Designing a minibinder against a Hyphomicrobium chaperone

Our target is an HdeA/HdeB family chaperone from an unclassified Hyphomicrobium.

Here is the target sequence, possibly one domain of the protein: MPRHSLVAIIPLLCAFSLPASAENAVDATTFTCAELAEVDASGSDSDHFGGAALLSWMAGYHATEDQGTVVDFDGLKEDIQRTVEFCKKNPRIGVYTASEKFMGENATEASSEAIDLATIKCQRIVDTADSNDNEGLGIILMWLAGYYASYAGDKMIDFDKLKTEGYEIGKACAQSRETGLVTVADKFMQRE

And here is the starting minibinder: MSAEERFQELMDDLFSPDGDGLAGFLSGNSSRRRRRYSKKNYTFEDYFMDFFDPDYRKRLLKQ

In silico complex, binder last:
Amino acid sequence: MPRHSLVAIIPLLCAFSLPASAENAVDATTFTCAELAEVDASGSDSDHFGGAALLSWMAGYHATEDQGTVVDFDGLKEDIQRTVEFCKKNPRIGVYTASEKFMGENATEASSEAIDLATIKCQRIVDTADSNDNEGLGIILMWLAGYYASYAGDKMIDFDKLKTEGYEIGKACAQSRETGLVTVADKFMQRE
Amino acid sequence: MSAEERFQELMDDLFSPDGDGLAGFLSGNSSRRRRRYSKKNYTFEDYFMDFFDPDYRKRLLKQ
């Protein structure tokens, strides 16, 4: 077996390979409804947070086909519940497909209780961090990640990139609490 | 602790691949031995509402 010849060729080909940063990333379309149903049934708070964060990304991704940054909280609550119930009945379907159905195509119509996330100020982010609420930060950062990913059609969730973007957003928000959160996120999370 | 240090720490907790945050959970590195325990007993919806609805946490605490 001429390993030295193959090794020399393989290193050259690997030099033109895609970047290794994709290793701290997940393709959002690979998460199954069976997995979401298991997470929903779990008694673990960390499992429920993880599932909620995934669904937050899905909601943000599909928001560009719906009402953009305008979110009806009661409607979103219903759409999450419908997605989860659909997943329990359809375990082999992907969560991305289920969420597209109920958070995009058949999203609940906005009520008078809808809030435009563009009105959320950086003060909210600073207060959340000051209370050491990384779960709250995770929820909004995943929503924003999905929102900006949809403009590029990019379904990869790159956690190294999110860590850097979240840090930069947090730092910028600490320096200007009156600035809109979405205004700051536009600066750091735009894919194009 | 400075604001920059706090945000860096929170982002490391959330997105480092060997943590018990979102990167580990969603990538399938699901070693639940390092689970962060919380007393919230939140549903998926409660996590959304807690951040997005400023009065929601008050309503939860009333029950």

Every structure and every effect on binding described here comes from computational prediction rather than a measurement at the bench.

We begin with p.Leu22Ala + p.Phe48Tyr in the binder, and the modelled interface deteriorates sharply. Leu22, in the second helix, rests on target Phe49, Ala53 and Met142, while Phe48, in the third, sits among target residues including Leu55, Leu76 and Ile80. The variant cannot be placed reliably. Alanine may leave a cavity, and tyrosine may bury an unsatisfied hydroxyl. The starting design remains the template, the best design so far, on which we build.

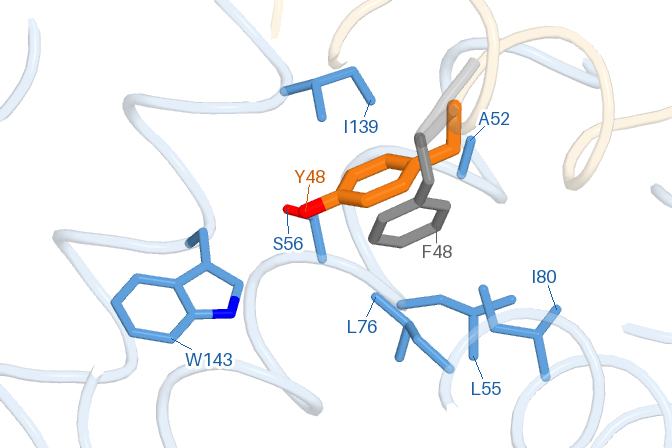
Binder p.Phe48Tyr overlaid on the template's pose near target Leu55, Leu76 and Ile80, with the old side chain gray, the new one orange and target residues blue. The close-ups each come from a single predicted structure, whose polar contacts are dashed; the text counts only contacts that most of the models share.

In round two, p.Arg6Ala, the modelled interface deteriorates. Arg6 extends from the binder's first helix to lean on target Ala129, and with alanine the binding position is uncertain. Arginine has a long hydrocarbon stem as well as a charge, so the lost reach may matter. We keep the arginine.

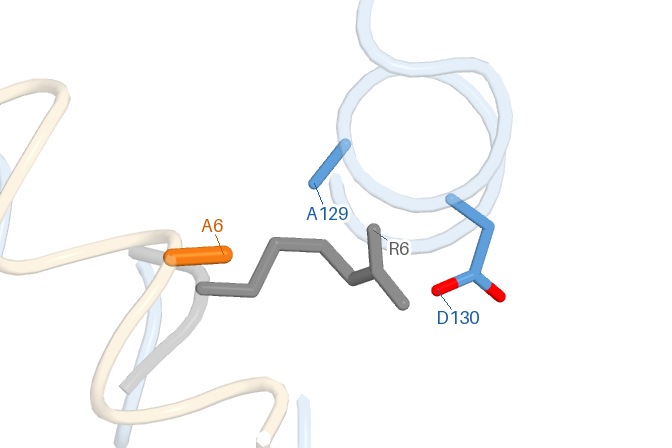
Binder p.Arg6Ala on the template's pose, beside target Ala129 and Asp130.

Round three is p.Tyr56Leu, and again the modelled interface deteriorates. Tyr56, in the binder's fourth helix, only grazes target Lys77, yet the leucine variant has no dependable placement. So faint a contact does not explain the result. Tyrosine stays.

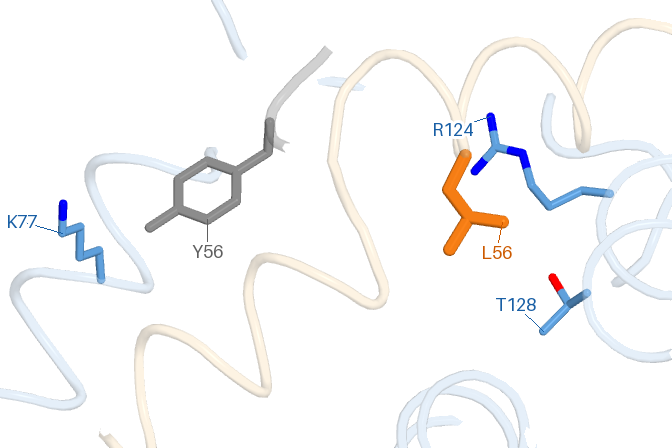
Binder p.Tyr56Leu on the template's pose, with target Lys77, Arg124 and Thr128.

With p.Leu14Ser + p.Phe51Asn in round four, the modelled interface deteriorates badly. Leu14, in the binder's first helix, nestles against target Phe49, Asn134, Leu137 and Gly138. Binder Phe51, in the third, lies against target Arg124, Thr128, Gly136 and Ile140, with a backbone hydrogen bond to that arginine. No convincing complex emerges. Small polar groups may be poor substitutes at one or both sites, and neither change is kept.

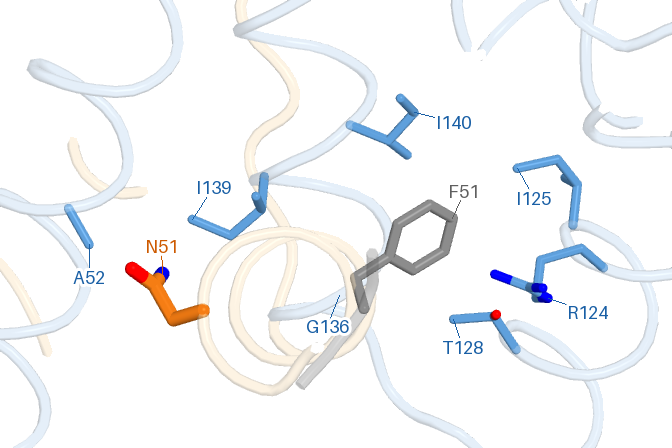
Binder p.Phe51Asn on the template's pose, near target Arg124, Thr128, Gly136 and Ile140.

Round five brings p.Met49Lys + p.Asp53Met and a large deterioration of the modelled interface. Met49, in the binder's third helix, touches target Phe73, while binder Asp53, in the following loop, has no consistent partner. The variant's position is unresolved. A charged lysine may suit the aromatic ring less well than methionine, or the aspartate may help shape the binder itself. The template stands.

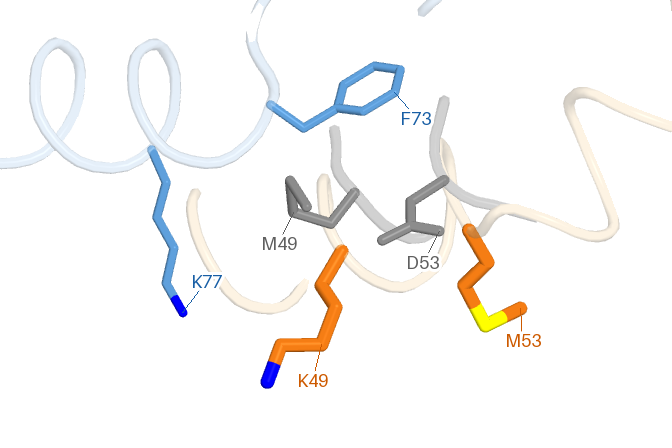
Binder p.Met49Lys + p.Asp53Met on the template's pose, with target Phe73 and Lys77.

Round six pairs p.Pro17Ser + p.Phe48Ile, and the modelled interface deteriorates steeply. Pro17, in the loop after the binder's first helix, rests against target Asn24, and binder Phe48 fills the site around target Leu55 and Leu76. We get no trustworthy view of the new contacts. Losing proline could loosen the loop, and isoleucine could fit differently from the ring, but this round cannot separate the two. The pair is dropped.

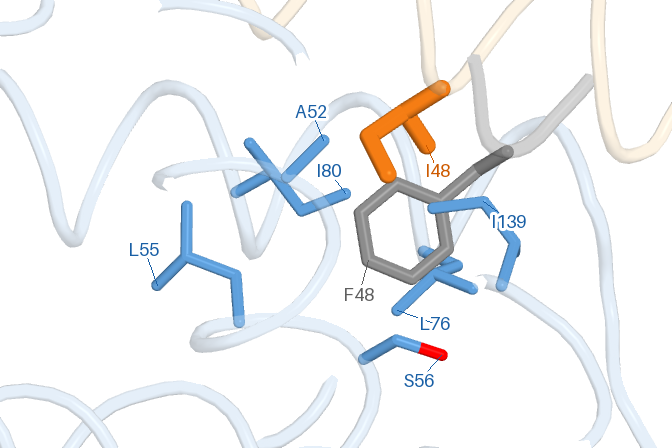
Binder p.Phe48Ile on the template's pose, among target Ala52, Leu55, Leu76 and Ile80.

In round seven, p.Leu22Ile, the modelled interface improves. Isoleucine keeps leucine's contacts with target Phe49, Ala53 and Met142 and adds Gly138 and Phe159. The two side chains are the same size but branch at different points, so this looks like a better match of shape to a nonpolar site. Elsewhere, binder Leu26 reaches target Phe31. Binder Lys39 gains a salt bridge to target Asp133 and a contact with Glu135, while binder Lys40 loses its bridge to that glutamate. This becomes the template.

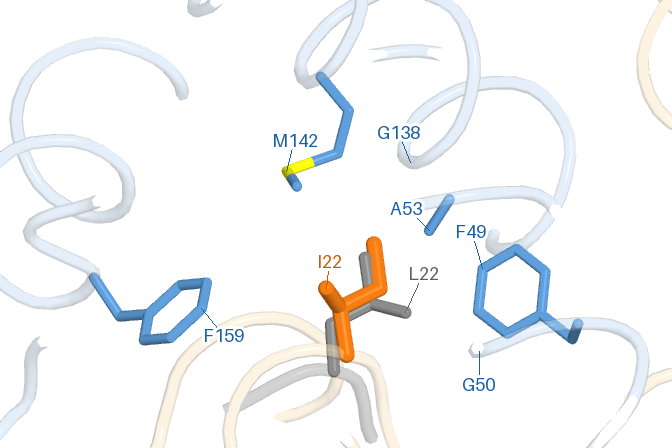
Binder p.Leu22Ile among target Phe49, Ala53, Gly138, Met142 and Phe159.

Round eight makes the change p.Lys39Ser, and the modelled interface deteriorates. In this binder loop, serine gives up the lysine's contacts with target Asp133 and Glu135 and merely brushes Asp45. Its neighbours adjust: binder Ser38 and Lys40 gain hydrogen bonds to target Asp45, and Lys40 pairs with target Glu135 again. That apparently fails to make up for losing a long, positive side chain near acidic residues, so Lys39 stays.

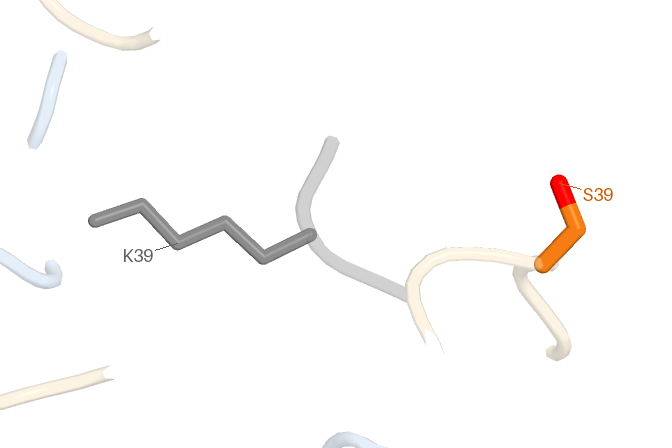
Binder p.Lys39Ser, with the old binder laid onto the new pose and no target residue close enough to draw.

Next, in round nine, comes p.Met11Leu + p.Asn41His, with which the modelled interface deteriorates. In the binder's first helix, Leu11 still meets target Lys163, Gly166 and Tyr167 but loses methionine's contact with Leu141. In the binder loop, His41 preserves the backbone hydrogen bond to target Asp45. Leucine's shorter reach is a plausible cause, although the histidine cannot be cleared. We take neither forward.

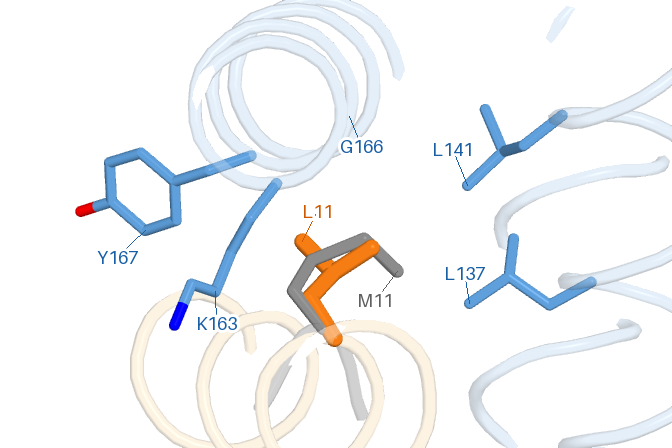
Binder p.Met11Leu beside target Leu141, Lys163, Gly166 and Tyr167.

Round ten is p.Glu45Lys + p.Phe48Tyr. The modelled interface deteriorates severely, leaving no reliable arrangement to inspect. Glu45, in the binder's third helix, hydrogen bonds to target Gln81 and lies against Lys77 and Ile80, so a lysine there could face charge repulsion. Tyrosine at binder position 48 again brings a hydroxyl toward a mostly nonpolar site. It is a suspect, but both times it has had company. The template is unchanged.

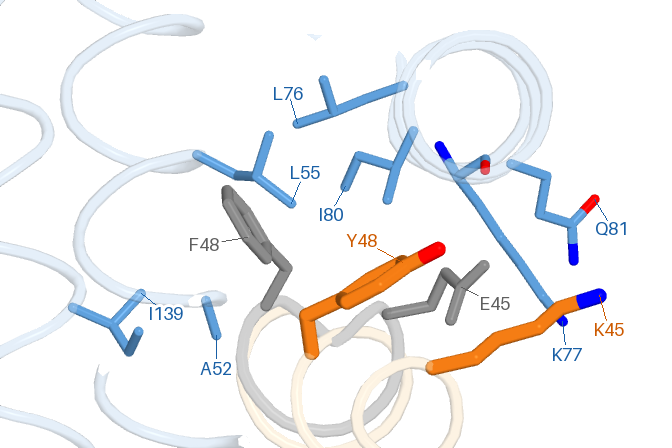
Binder p.Glu45Lys + p.Phe48Tyr on the template's pose, near target Leu55, Lys77, Ile80 and Gln81.

For p.Gln8Trp + p.Phe44Asp, in round eleven, the modelled interface deteriorates greatly. Gln8, in the binder's first helix, touches target Tyr167. Phe44, in its third, is surrounded by target residues including Leu36, Val39, Asp40, Leu55 and Val84. The variant's placement is doubtful, but aspartate would probably empty much of that pocket and put a negative charge near target Asp40. The bulky tryptophan may contribute too. Both are set aside.

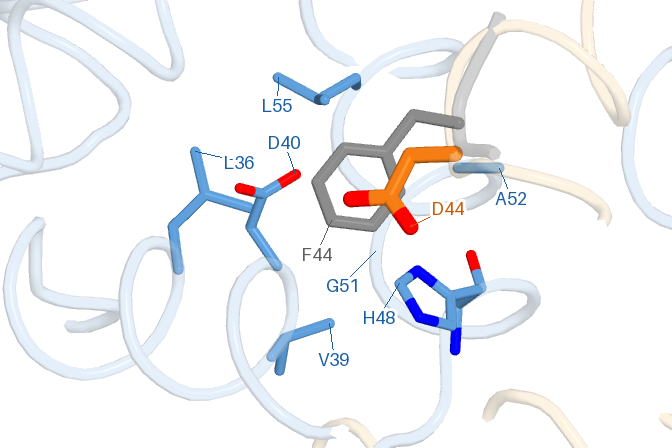
Binder p.Phe44Asp among target Leu36, Val39, Asp40, His48 and Leu55.

Round twelve combines p.Leu10Asp + p.Phe48Ile, and the modelled interface improves. Asp10, in the binder's first helix, stays against target Asn134 and Leu137 but lets go of Ala129. Binder Ile48 keeps target Leu55 and Ser56 and trades Leu76 and Ile80 for Ala52 and Ile139. Among other shifts, binder Lys40 gains a backbone hydrogen bond to target Asp45, and binder Lys39 loses its acidic partners, so its salt bridge seems dispensable here.

Both changes enter the template, and neither can claim the credit alone. Recall that Ile48 also appears in round six. Suspicion there now leans toward the loss of Pro17, though the surrounding sequence differs.

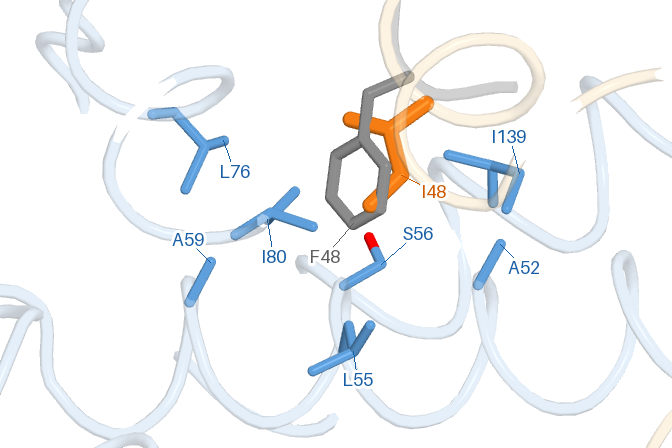
Binder p.Phe48Ile with target Ala52, Leu55, Ser56, Leu76, Ile80 and Ile139.

In round thirteen, p.Phe7Tyr + p.Tyr47Gln makes the modelled interface deteriorate sharply. Phe7, in the binder's first helix, sits on target Ile125, Ala129 and Gly170. Tyr47, in its third, covers target His48, Phe49, Ala52 and Glu135 and hydrogen bonds to the backbone of Asp45. Without a credible complex, we can only infer that the added hydroxyl is awkward at position 7, or that glutamine cannot replace the broad ring at 47. We keep the template.

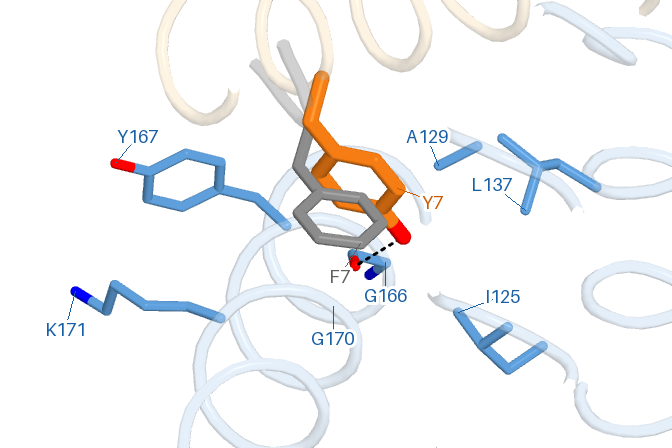
Binder p.Phe7Tyr near target Ile125, Ala129, Leu137 and Gly170.

Round fourteen tries p.Phe15Val + p.Ala23Ile, and the deterioration of the modelled interface is large. Phe15, ending the binder's first helix, contacts target Leu141, Phe159, Leu162 and Lys163. Ala23, in its second helix, touches the same Phe159. The new contacts cannot be read with confidence. Valine may leave a gap while isoleucine crowds its surroundings, so staying hydrophobic is apparently not enough. Neither is retained.

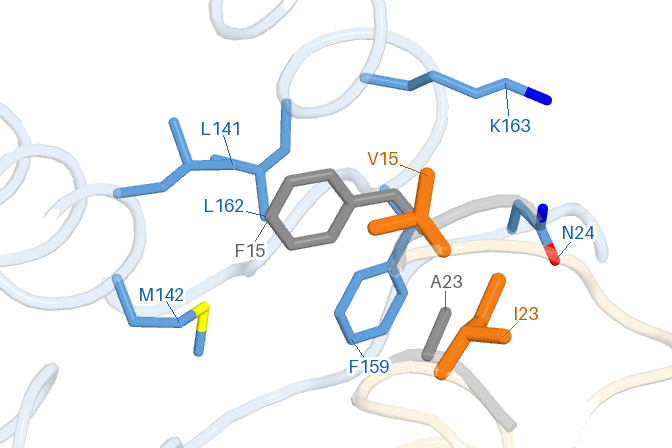
Binder p.Phe15Val + p.Ala23Ile around target Leu141, Phe159, Leu162 and Lys163.

With round fifteen, p.Glu45Gln + p.Phe52Glu, the modelled interface deteriorates drastically, and the binder has no clear position. Both residues belong to its third helix. Glutamine could in principle preserve Glu45's hydrogen bond to target Gln81. Phe52, however, lies among target Phe73, Leu117, Ile139, Ile140 and Trp143, and burying a carboxylate there seems the likelier problem. The template carries on without either.

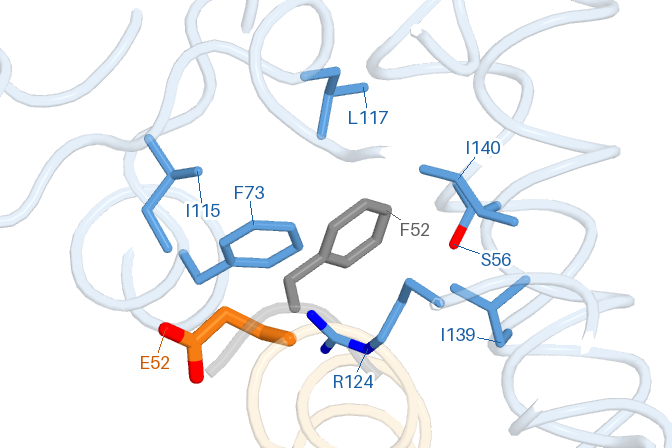
Binder p.Phe52Glu among target Phe73, Leu117, Ile139 and Ile140.

Round sixteen is p.Ser27Thr + p.Phe51Ala, and here the modelled interface improves. In the binder's second helix, Ser27 hardly reaches target Val26, whereas threonine settles against target Asn24 and Phe159. Binder Ala51 gives up the ring's packing with target Arg124, Thr128 and Ile140, but keeps Gly136 and the backbone hydrogen bond to Arg124, and adds Ile139. Binder Phe7 and Met11 now meet target Leu137, as binder Leu14 leaves it.

The gain may come from threonine's extra methyl group, the room freed by alanine, or both. The ring at 51 is evidently not essential in this setting, so round four may reflect the loss of Leu14 or the polarity of asparagine. Both changes join the template.

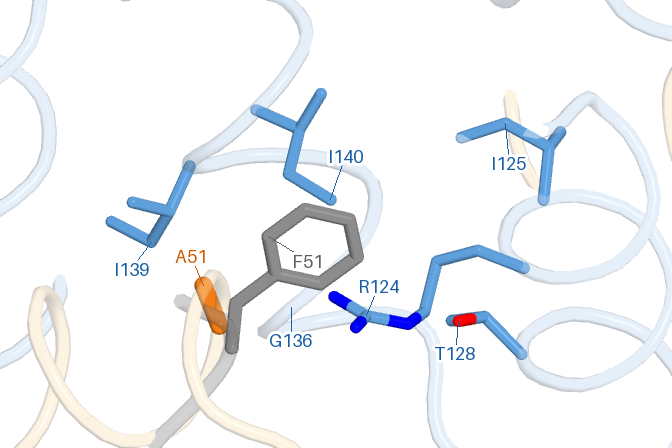
Binder p.Phe51Ala beside target Arg124, Thr128, Gly136, Ile139 and Ile140.

In round seventeen, p.Ser16Asp + p.Arg32Lys, the modelled interface holds about steady. Both positions are in binder loops. Asp16 turns serine's hydrogen bond with target Lys163 into a salt bridge, while neither residue at 32 has a lasting target contact. Binder Asp10 gains hydrogen bonds to target Asn134, but binder Lys40 and Ala51 lose their backbone bonds to the target. The gains and losses may simply cancel, and the template stays as it is.

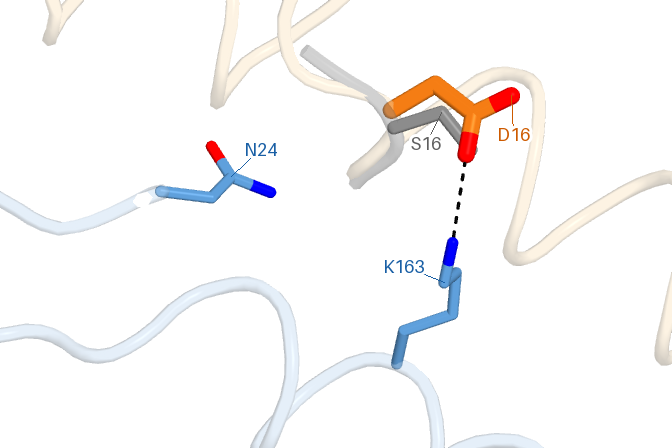
Binder p.Ser16Asp with target Asn24 and Lys163.

The best design is therefore the template from round sixteen, carrying p.Leu10Asp + p.Leu22Ile + p.Ser27Thr + p.Phe48Ile + p.Phe51Ala. Its modelled interface is greatly improved over the start and is predicted with confidence.

Here is its sequence: MSAEERFQEDMDDLFSPDGDGIAGFLTGNSSRRRRRYSKKNYTFEDYIMDAFDPDYRKRLLKQ

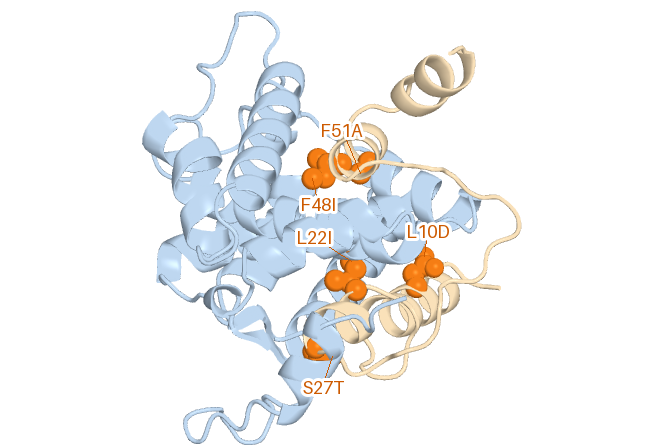
The whole final complex, with the target pale blue, the binder pale orange and the side chains that differ from the start as orange spheres.

So what does this target want from a binder? The predictions favor well-fitted nonpolar side chains on three helices. On the binder's first helix, that means Phe7, Met11, Leu14 and Phe15. On the second, it means Ile22, the only improvement shown by a lone change, with small Ala23, Leu26 and Thr27 gathered around target Phe159. On the third, it means aromatic rings at 44, 47 and 52, along with Met49. Bigger is not always favored: the best design has isoleucine at 48 and alanine at 51, and even accepts aspartate in place of leucine at 10.

Around that core, the predictions favor keeping binder Arg6, which ends up paired with target Asp130, as well as binder Lys39 and Tyr56, whose value the final contacts do not explain. Binder Pro17 and Glu45 look worth preserving too. What to avoid is less certain, since it rests mostly on paired changes, but the predictions point away from acids at binder positions 44 and 52, lysine at 45 or 49, tyrosine at 7 or 48, and smaller side chains at 14, 15, 22 or 47.